# Substitutions in a minibinder against a Sphingomonas CopG family protein

The target was a ribbon-helix-helix protein of the CopG family, from Sphingomonas.

Target sequence: MEVGLKNSTQTSLRFDPELYARVERFAASQQRTIADVVRSACEQYLLGQKLLHDSDIRLRRVCEYGQLALDAIIQENHPEFREGILLELNSRMERFHGAR

Starting binder sequence: SIPELFKAYISFAMDAGRPDYAFSTALFFVAFAEVGGDKKALQQALDSLKSILKAIEDDDDLEDLKESIRIAIEDVES

Co-folded model of the target and the binder:
């Protein structure tokens, strides 16, 4: 029994026989158990999904910051336009899908 | 100038693979030009919308966005 495993969850998984054979050969080549390989693969997959999500959030924040910077420049140079621009923009954005 | 800042941002968003942000910024540009009564800026904003649409016209995954851009172009031209 591995001493570091607490509050673990047990589940059953059915494999395609050909896939299982490939996993088994790989695990043997690395002197690891099949369970270790599967757990590592799951961890690696979840990390990849998190990194893709975090990259998308970062790009969105940069794009939104740029639009806020444009608004700030307009407020500095044409403060009298700003309310009208926001009203017109909100009206158009409600009409369009895909505009962020 | 403010119109050149709009165009630079739209180009940046397109280069970043975000035509959605390019489009929302082009709509921002239209609103700016219309409120300011600046016909030259309005033509530049219209040109920006057309350029975005042309750049993505062959992308089958973006039909909703393309349709929204077409409607926006028609609205500006009317």

Every structure and outcome here reflects a computed view of the interface, and none was measured in a laboratory.

## D20F+Y21L+F32M

Predicted affinity fell with D20F+Y21L+F32M relative to the starting design, which remained the baseline. On binder helix 2, D20 had rested against target R100, Y21 had hydrogen-bonded to target E64, and F32 had covered target I74, F81 and I85. Leucine cannot make that hydrogen bond, and methionine lacks the flat ring of phenylalanine. Either loss could have mattered, but the variant had no reliable placement to inspect.

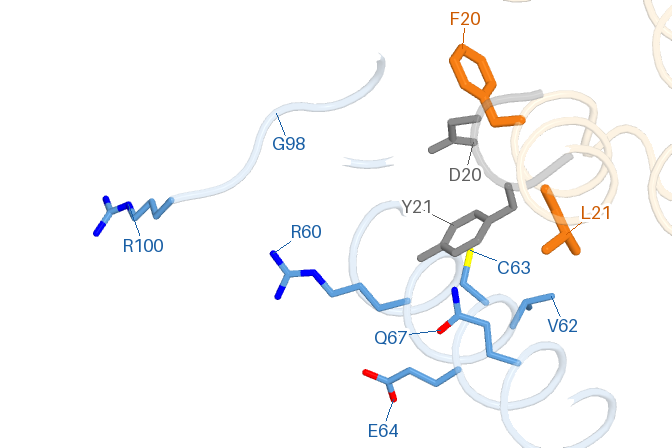
Y21L and D20F near target R60, C63, E64 and R100, with old side chains in gray, new ones in orange and target residues in blue. Each close-up shows one of several predicted models, with close polar atoms joined by dashes; only those that persist from model to model count as bonds in the text.

## Y21A+L27E+V35S

With Y21A+L27E+V35S in place, the binder was predicted to bind far worse, and its position became uncertain. All three sites lay on helix 2: Y21 had touched target R60, C63, E64 and R100, L27 target R92 and F96, and V35 target F81, G84 and I85. Stripping nonpolar surface from so much of the helix was the likely cause, though the shares could not be separated.

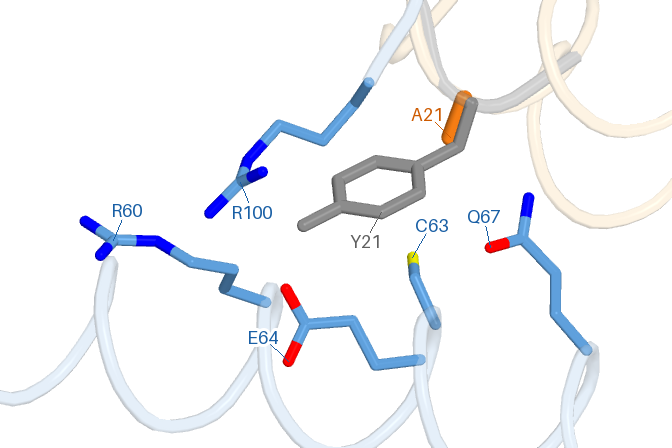
Y21A beside target R60, C63, E64 and R100, with the variant laid onto the baseline pose.

## F32G+V35I+D75N

Put simply, F32G+V35I+D75N made the modelled binding much weaker. Binder F32 and V35 had shared the hydrophobic patch around target F81 and I85, while D75, on binder helix 4, had formed salt bridges with target R92 and R95. Glycine removes the ring and tends to destabilize a helix, and asparagine removes the charge. Both were reasonable suspects, but no dependable complex emerged.

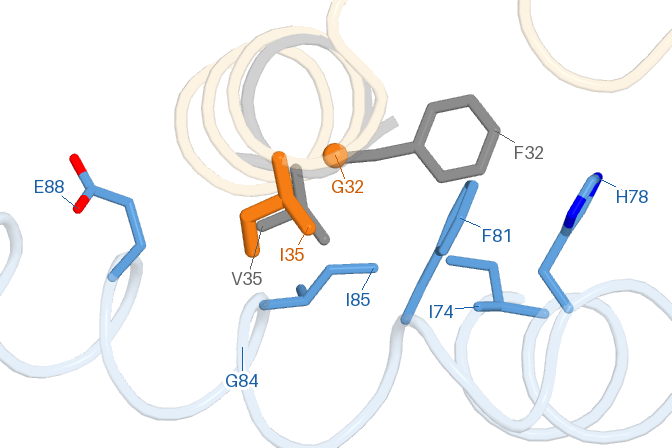
V35I and F32G near target I74, F81, G84 and I85, with the variant superimposed on the baseline pose.

## S24D

Computed affinity diminished with S24D. The serine, on binder helix 2, had hydrogen-bonded to target Q67 while tucked against target M93, A99 and R100. The variant could not be placed with confidence, but I suspect that this enclosed site had little room for a larger side chain, particularly a carboxylate that is costly to take out of water.

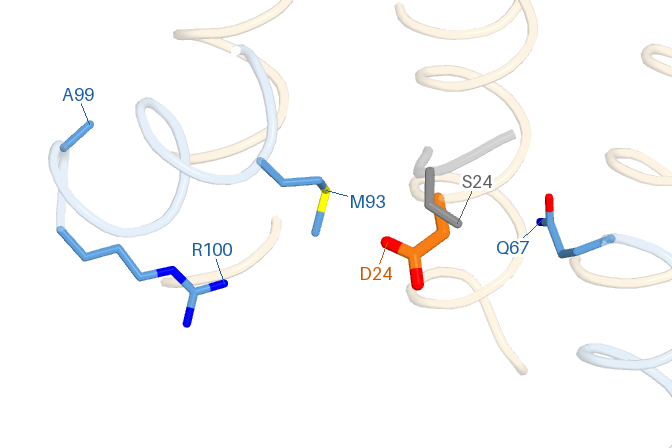
S24D among target Q67, M93, A99 and R100.

## D75E

With D75E, the binder was expected to bind better, and this variant became the baseline. The glutamate on helix 4 kept the salt bridges that aspartate had made with target R92 and R95. Since the charged partners were the same, the pairing alone did not explain the gain. The extra methylene may have let the carboxylate meet the arginines with less strain, and glutamate is also generally more at home in a helix.

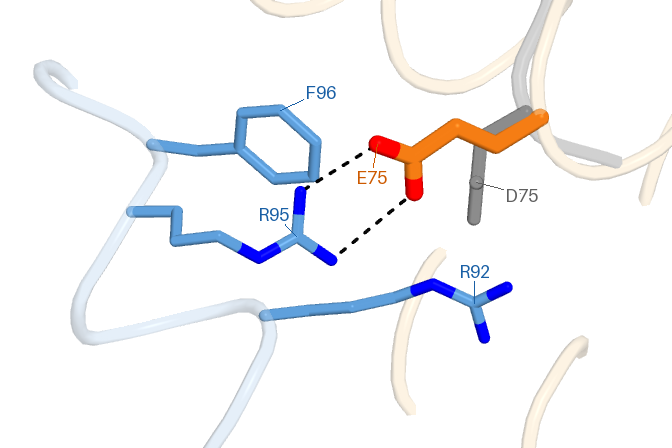
D75E beside target R92, R95 and F96.

## A31M

A31M made the predicted grip on the target far looser, so the alanine stayed. Its methyl group, on binder helix 2, had sat against target I85 and E88. Methionine probably needed more space than this close approach of helices allowed, although there was no trustworthy pose in which to see a clash.

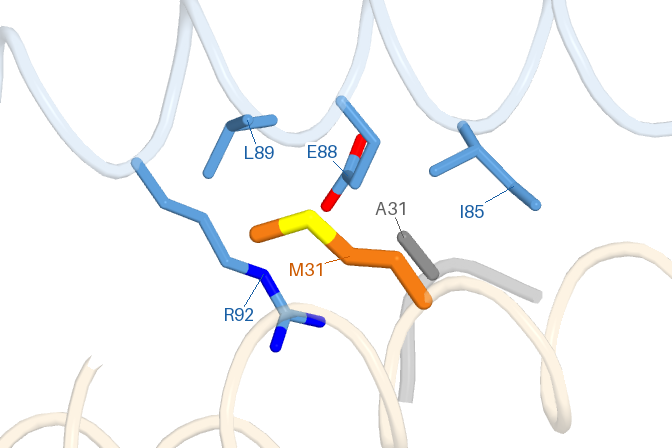
A31M facing target I85, E88, L89 and R92.

## Y9F+A13M+I71A

Predicted affinity improved with Y9F+A13M+I71A, and all three substitutions were carried forward. On binder helix 1, Y9 had hydrogen-bonded to the backbone of target C63 and lain along target C63, G66, Q67 and L70. F9 kept only G66 and L70, while M13 reached target C63 from a position where alanine had made no lasting contact. On helix 4, A71 still touched target F96, as the isoleucine had.

Elsewhere, binder R18 gained target C63 but approached the like charge of target R60, binder A31 gained target L89, and binder F32 lost target F81. Covering C63 with methionine may have been more favorable than burying a hydroxyl beside it, but the gain belonged to the set.

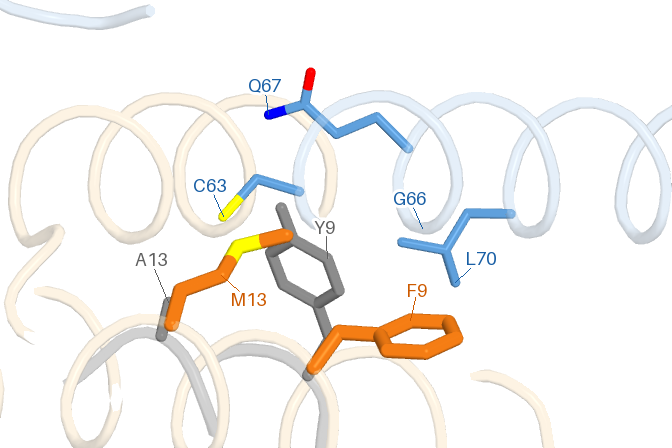
Y9F and A13M along target C63, G66, Q67 and L70.

## F32M

Carrying F32M alone, the binder was predicted to bind far worse than the new baseline and found no well-defined position. The ring on helix 2 had lain against target I74 and I85. Methionine is also hydrophobic, so the site seemed to need the breadth and rigidity of phenylalanine. This substitution may therefore have contributed to the decline with D20F+Y21L+F32M.

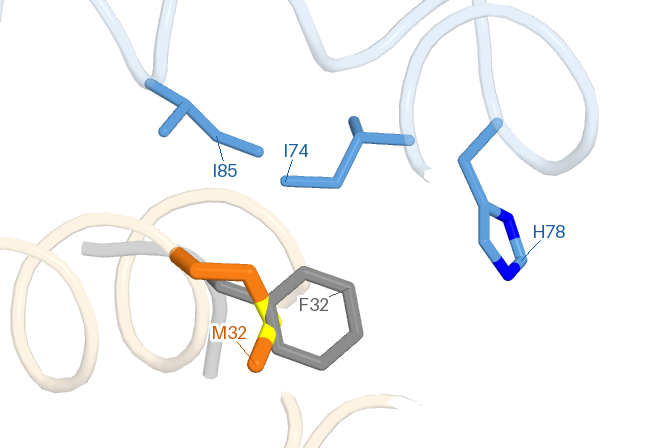
F32M near target I74, H78 and I85.

## F6H+F23E+V76L

In short, F6H+F23E+V76L left the modelled binder holding on much less tightly. F6 on helix 1 had contacted target L70 and I74, F23 on helix 2 had contacted target F96 and A99, and V76 on helix 4 had only grazed target R92. Putting polar groups against those nonpolar surfaces seemed the likeliest problem, but the pose was unresolved and no substitution was isolated.

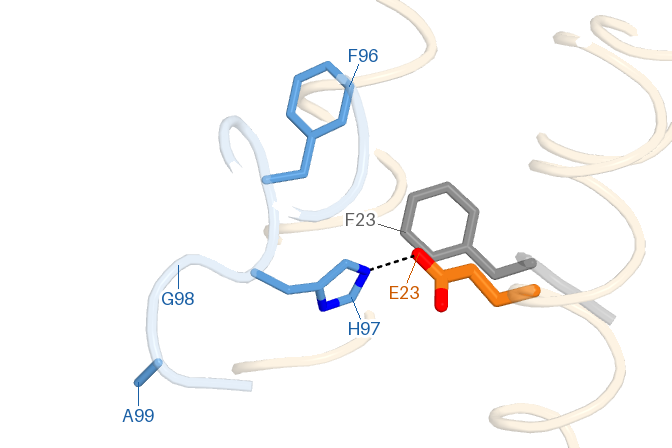
F23E beside target F96, H97, G98 and A99.

## Y21A+T25Y+V35S

Computed affinity dropped sharply with Y21A+T25Y+V35S, all on helix 2. Binder A21 kept only target C63, giving up target R60, R100 and the hydrogen bond to E64. Where binder T25 had hydrogen-bonded to target Q67, Y25 bonded to the backbone of target C63 and Q67 and also lay against G66 and L70. Binder S35 stayed by target F81 and I85, bonding to the I85 backbone but losing G84. The new interactions apparently failed to make up for those surrendered, and the bulk of Y25 may have carried its own cost.

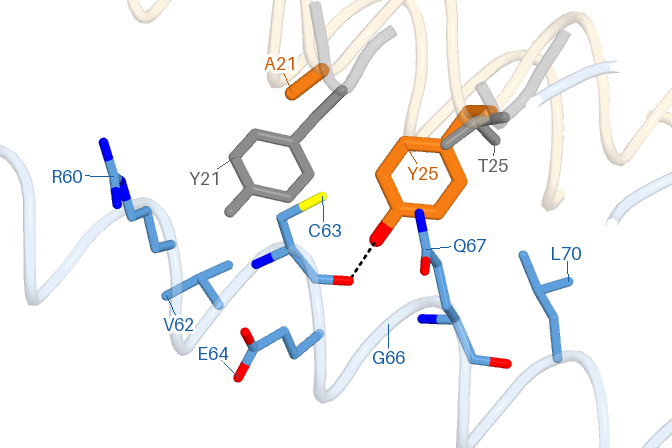
T25Y and Y21A near target R60, C63, E64, Q67 and L70.

## L27D

With L27D on helix 2, the binder was expected to bind far worse. Leucine had leaned against target R92, and aspartate kept that contact while adding a salt bridge to it and a hydrogen bond to target H97. Contacts along helix 1 shifted too, with binder L5 losing target I73 and binder F9 exchanging target L70 for V62 and C63. The new polar bonds probably did not repay the cost of burying a charge and losing leucine's nonpolar surface, a reading that also fitted the earlier variant containing L27E.

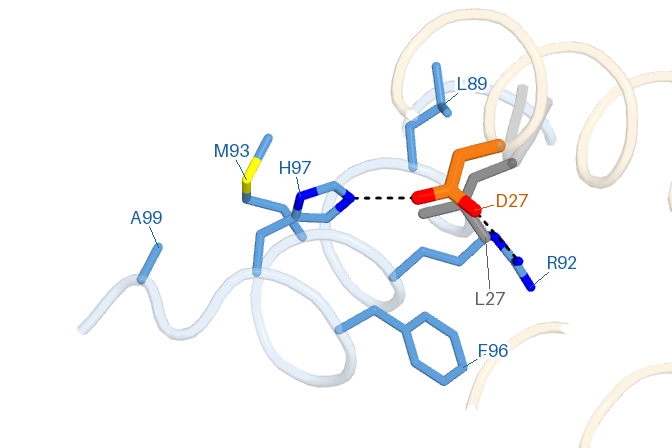
L27D among target R92, M93, F96 and H97.

## S24H+F28W

S24H+F28W, both on helix 2, loosened the predicted hold. Binder H24 touched only target M93, losing the serine's hydrogen bond to target Q67 and its contacts with A99 and R100. Binder F28 had nestled among target L70, D71, I74, I85 and L89, and tryptophan traded I85 for Q67. The larger rings may have overfilled their sites, which at position 24 would agree with S24D.

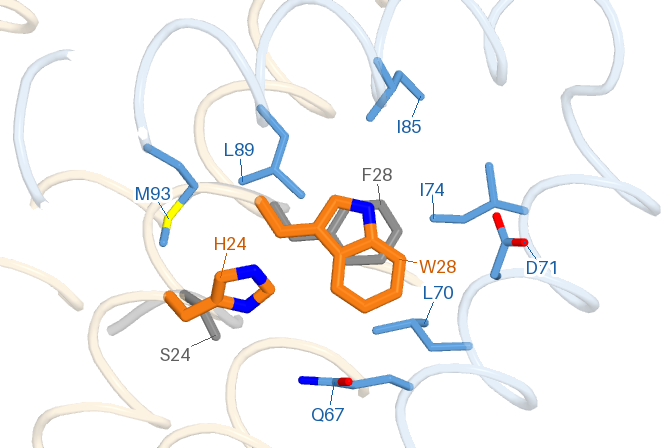
F28W and S24H with target Q67, L70, I74, I85, L89 and M93.

## D20Y+S24M+V35I

Modelled affinity was greatly diminished by D20Y+S24M+V35I, again on helix 2. Binder Y20 remained against target R100 but lacked the backbone hydrogen bond that D20 had made there. Binder M24, like the histidine, retained only target M93, while binder I35 kept the valine's partners and added target E88. Losing the small serine and its bond to target Q67 was a recurring suspect, though the other substitutions could not be cleared.

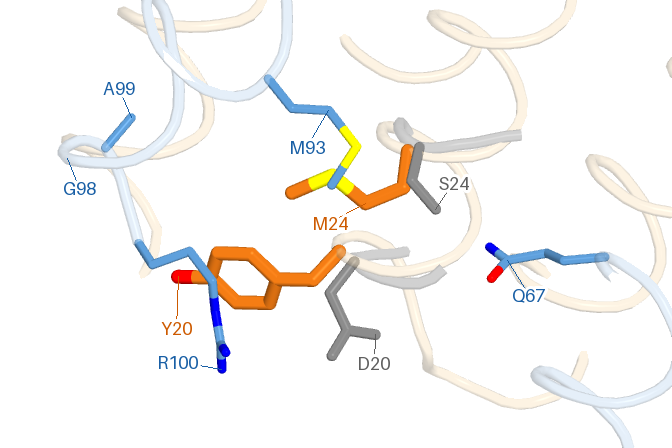
S24M and D20Y near target Q67, M93, A99 and R100.

## F12S+A16M

With F12S+A16M on helix 1, the binder was predicted to bind better, and the pair joined the baseline. Binder F12 had covered target V62, and binder A16 had touched target L59. Afterwards S12 had no persistent partner, while M16 spanned both L59 and V62. Binder R18 also no longer sat near the like charge of target R60. Methionine seemed to take over the ring's job from one helical turn away, but neither substitution was tested alone.

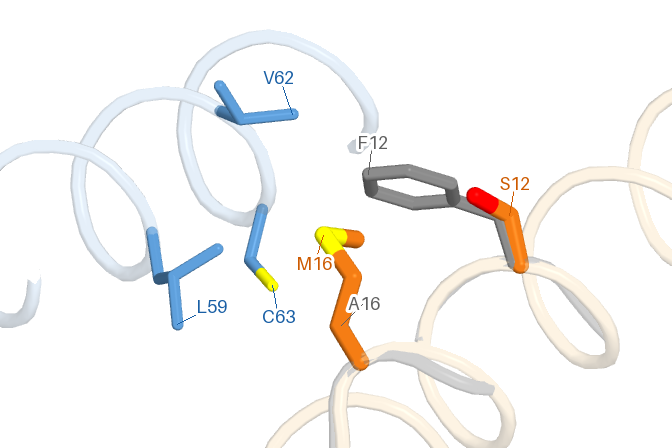
A16M and F12S facing target L59, V62 and C63.

## V35S

Put simply, V35S made the binder stick far less tightly in the prediction. Serine, on helix 2, still touched target F81 and I85, but presumably its hydroxyl suited them less than valine's methyl groups had. Distant contacts changed as well: binder D20 lost target R100, binder F23 lost target A99, and binder E75 came near the like charge of target E88, although binder F32 and S68 gained interactions. The result suggested that V35S had also burdened the earlier variants containing it.

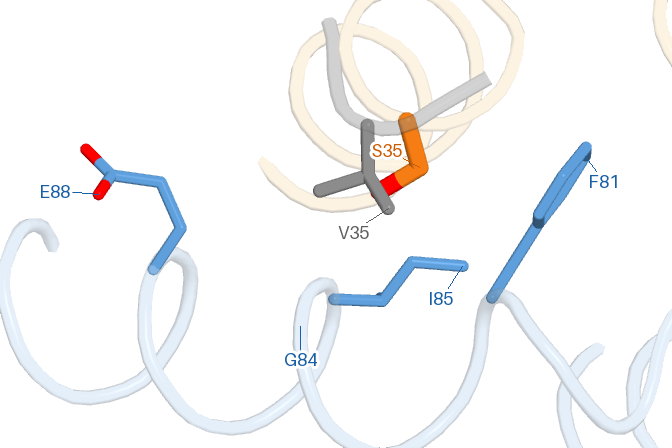
V35S beside target F81, G84, I85 and E88.

## Y21I+F28L+V35E

Predicted affinity fell steeply with Y21I+F28L+V35E, and no credible arrangement of the complex emerged. Along binder helix 2, isoleucine could not reproduce the Y21 hydrogen bond to target E64, and leucine offered less surface than F28 to target L70, I74, I85 and L89. Glutamate put a charge where V35 had met target F81 and I85. Any of these might have hurt, and the baseline stood.

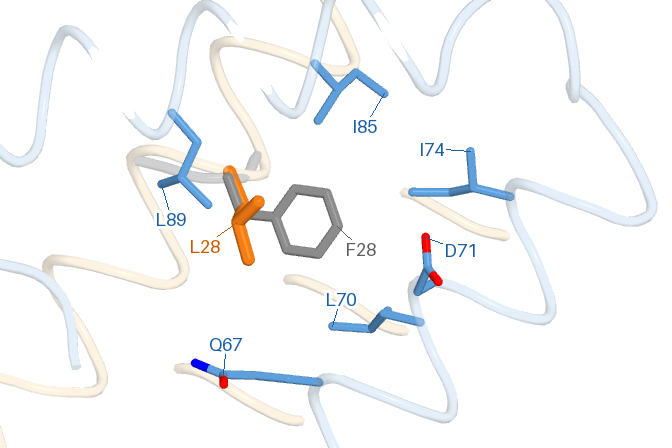
F28L among target L70, D71, I74, I85 and L89.

## The resulting design

The best design carried Y9F+F12S+A13M+A16M+I71A+D75E. It was predicted to bind far better than the start, with a confidently modelled interface.

Final binder sequence: SIPELFKAFISSMMDMGRPDYAFSTALFFVAFAEVGGDKKALQQALDSLKSILKAIEDDDDLEDLKESIRAAIEEVES

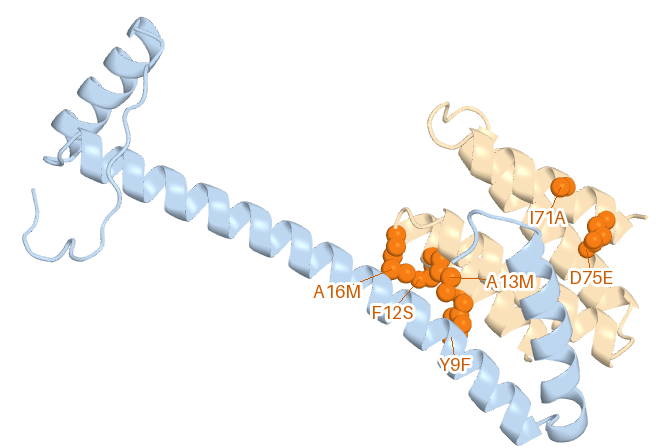
The whole final complex, with the target in pale blue, the binder in pale orange and the side chains that differ from the start as orange spheres.

## What this target wants from a binder

The predictions favored a closely fitted, largely hydrophobic face on binder helix 2. F28, F32 and V35 covered the patch formed by target L70, I74, F81, I85 and L89. Single substitutions supported an aromatic ring at binder position 32, nonpolar side chains at 27 and 35, a small residue at 31, and serine at 24, bonded to target Q67. The case for keeping binder F6, Y21, F23 and F28 rested on their contacts and on combined substitutions, so it was less certain.

The predicted gains came on the flanking helices. On helix 1, the favored combination set F9, M13 and M16 against the target helix from L59 to L70, with no need for a ring at 12 once M16 was present. On helix 4, glutamate at 75 was preferred over aspartate for target R92 and R95, and alanine at 71 sufficed to touch target F96.

The predictions argued against enlarging binder positions 24 or 31, replacing the ring at 32, or putting polar or charged groups at 27 or 35, even where the model showed a new hydrogen bond or salt bridge.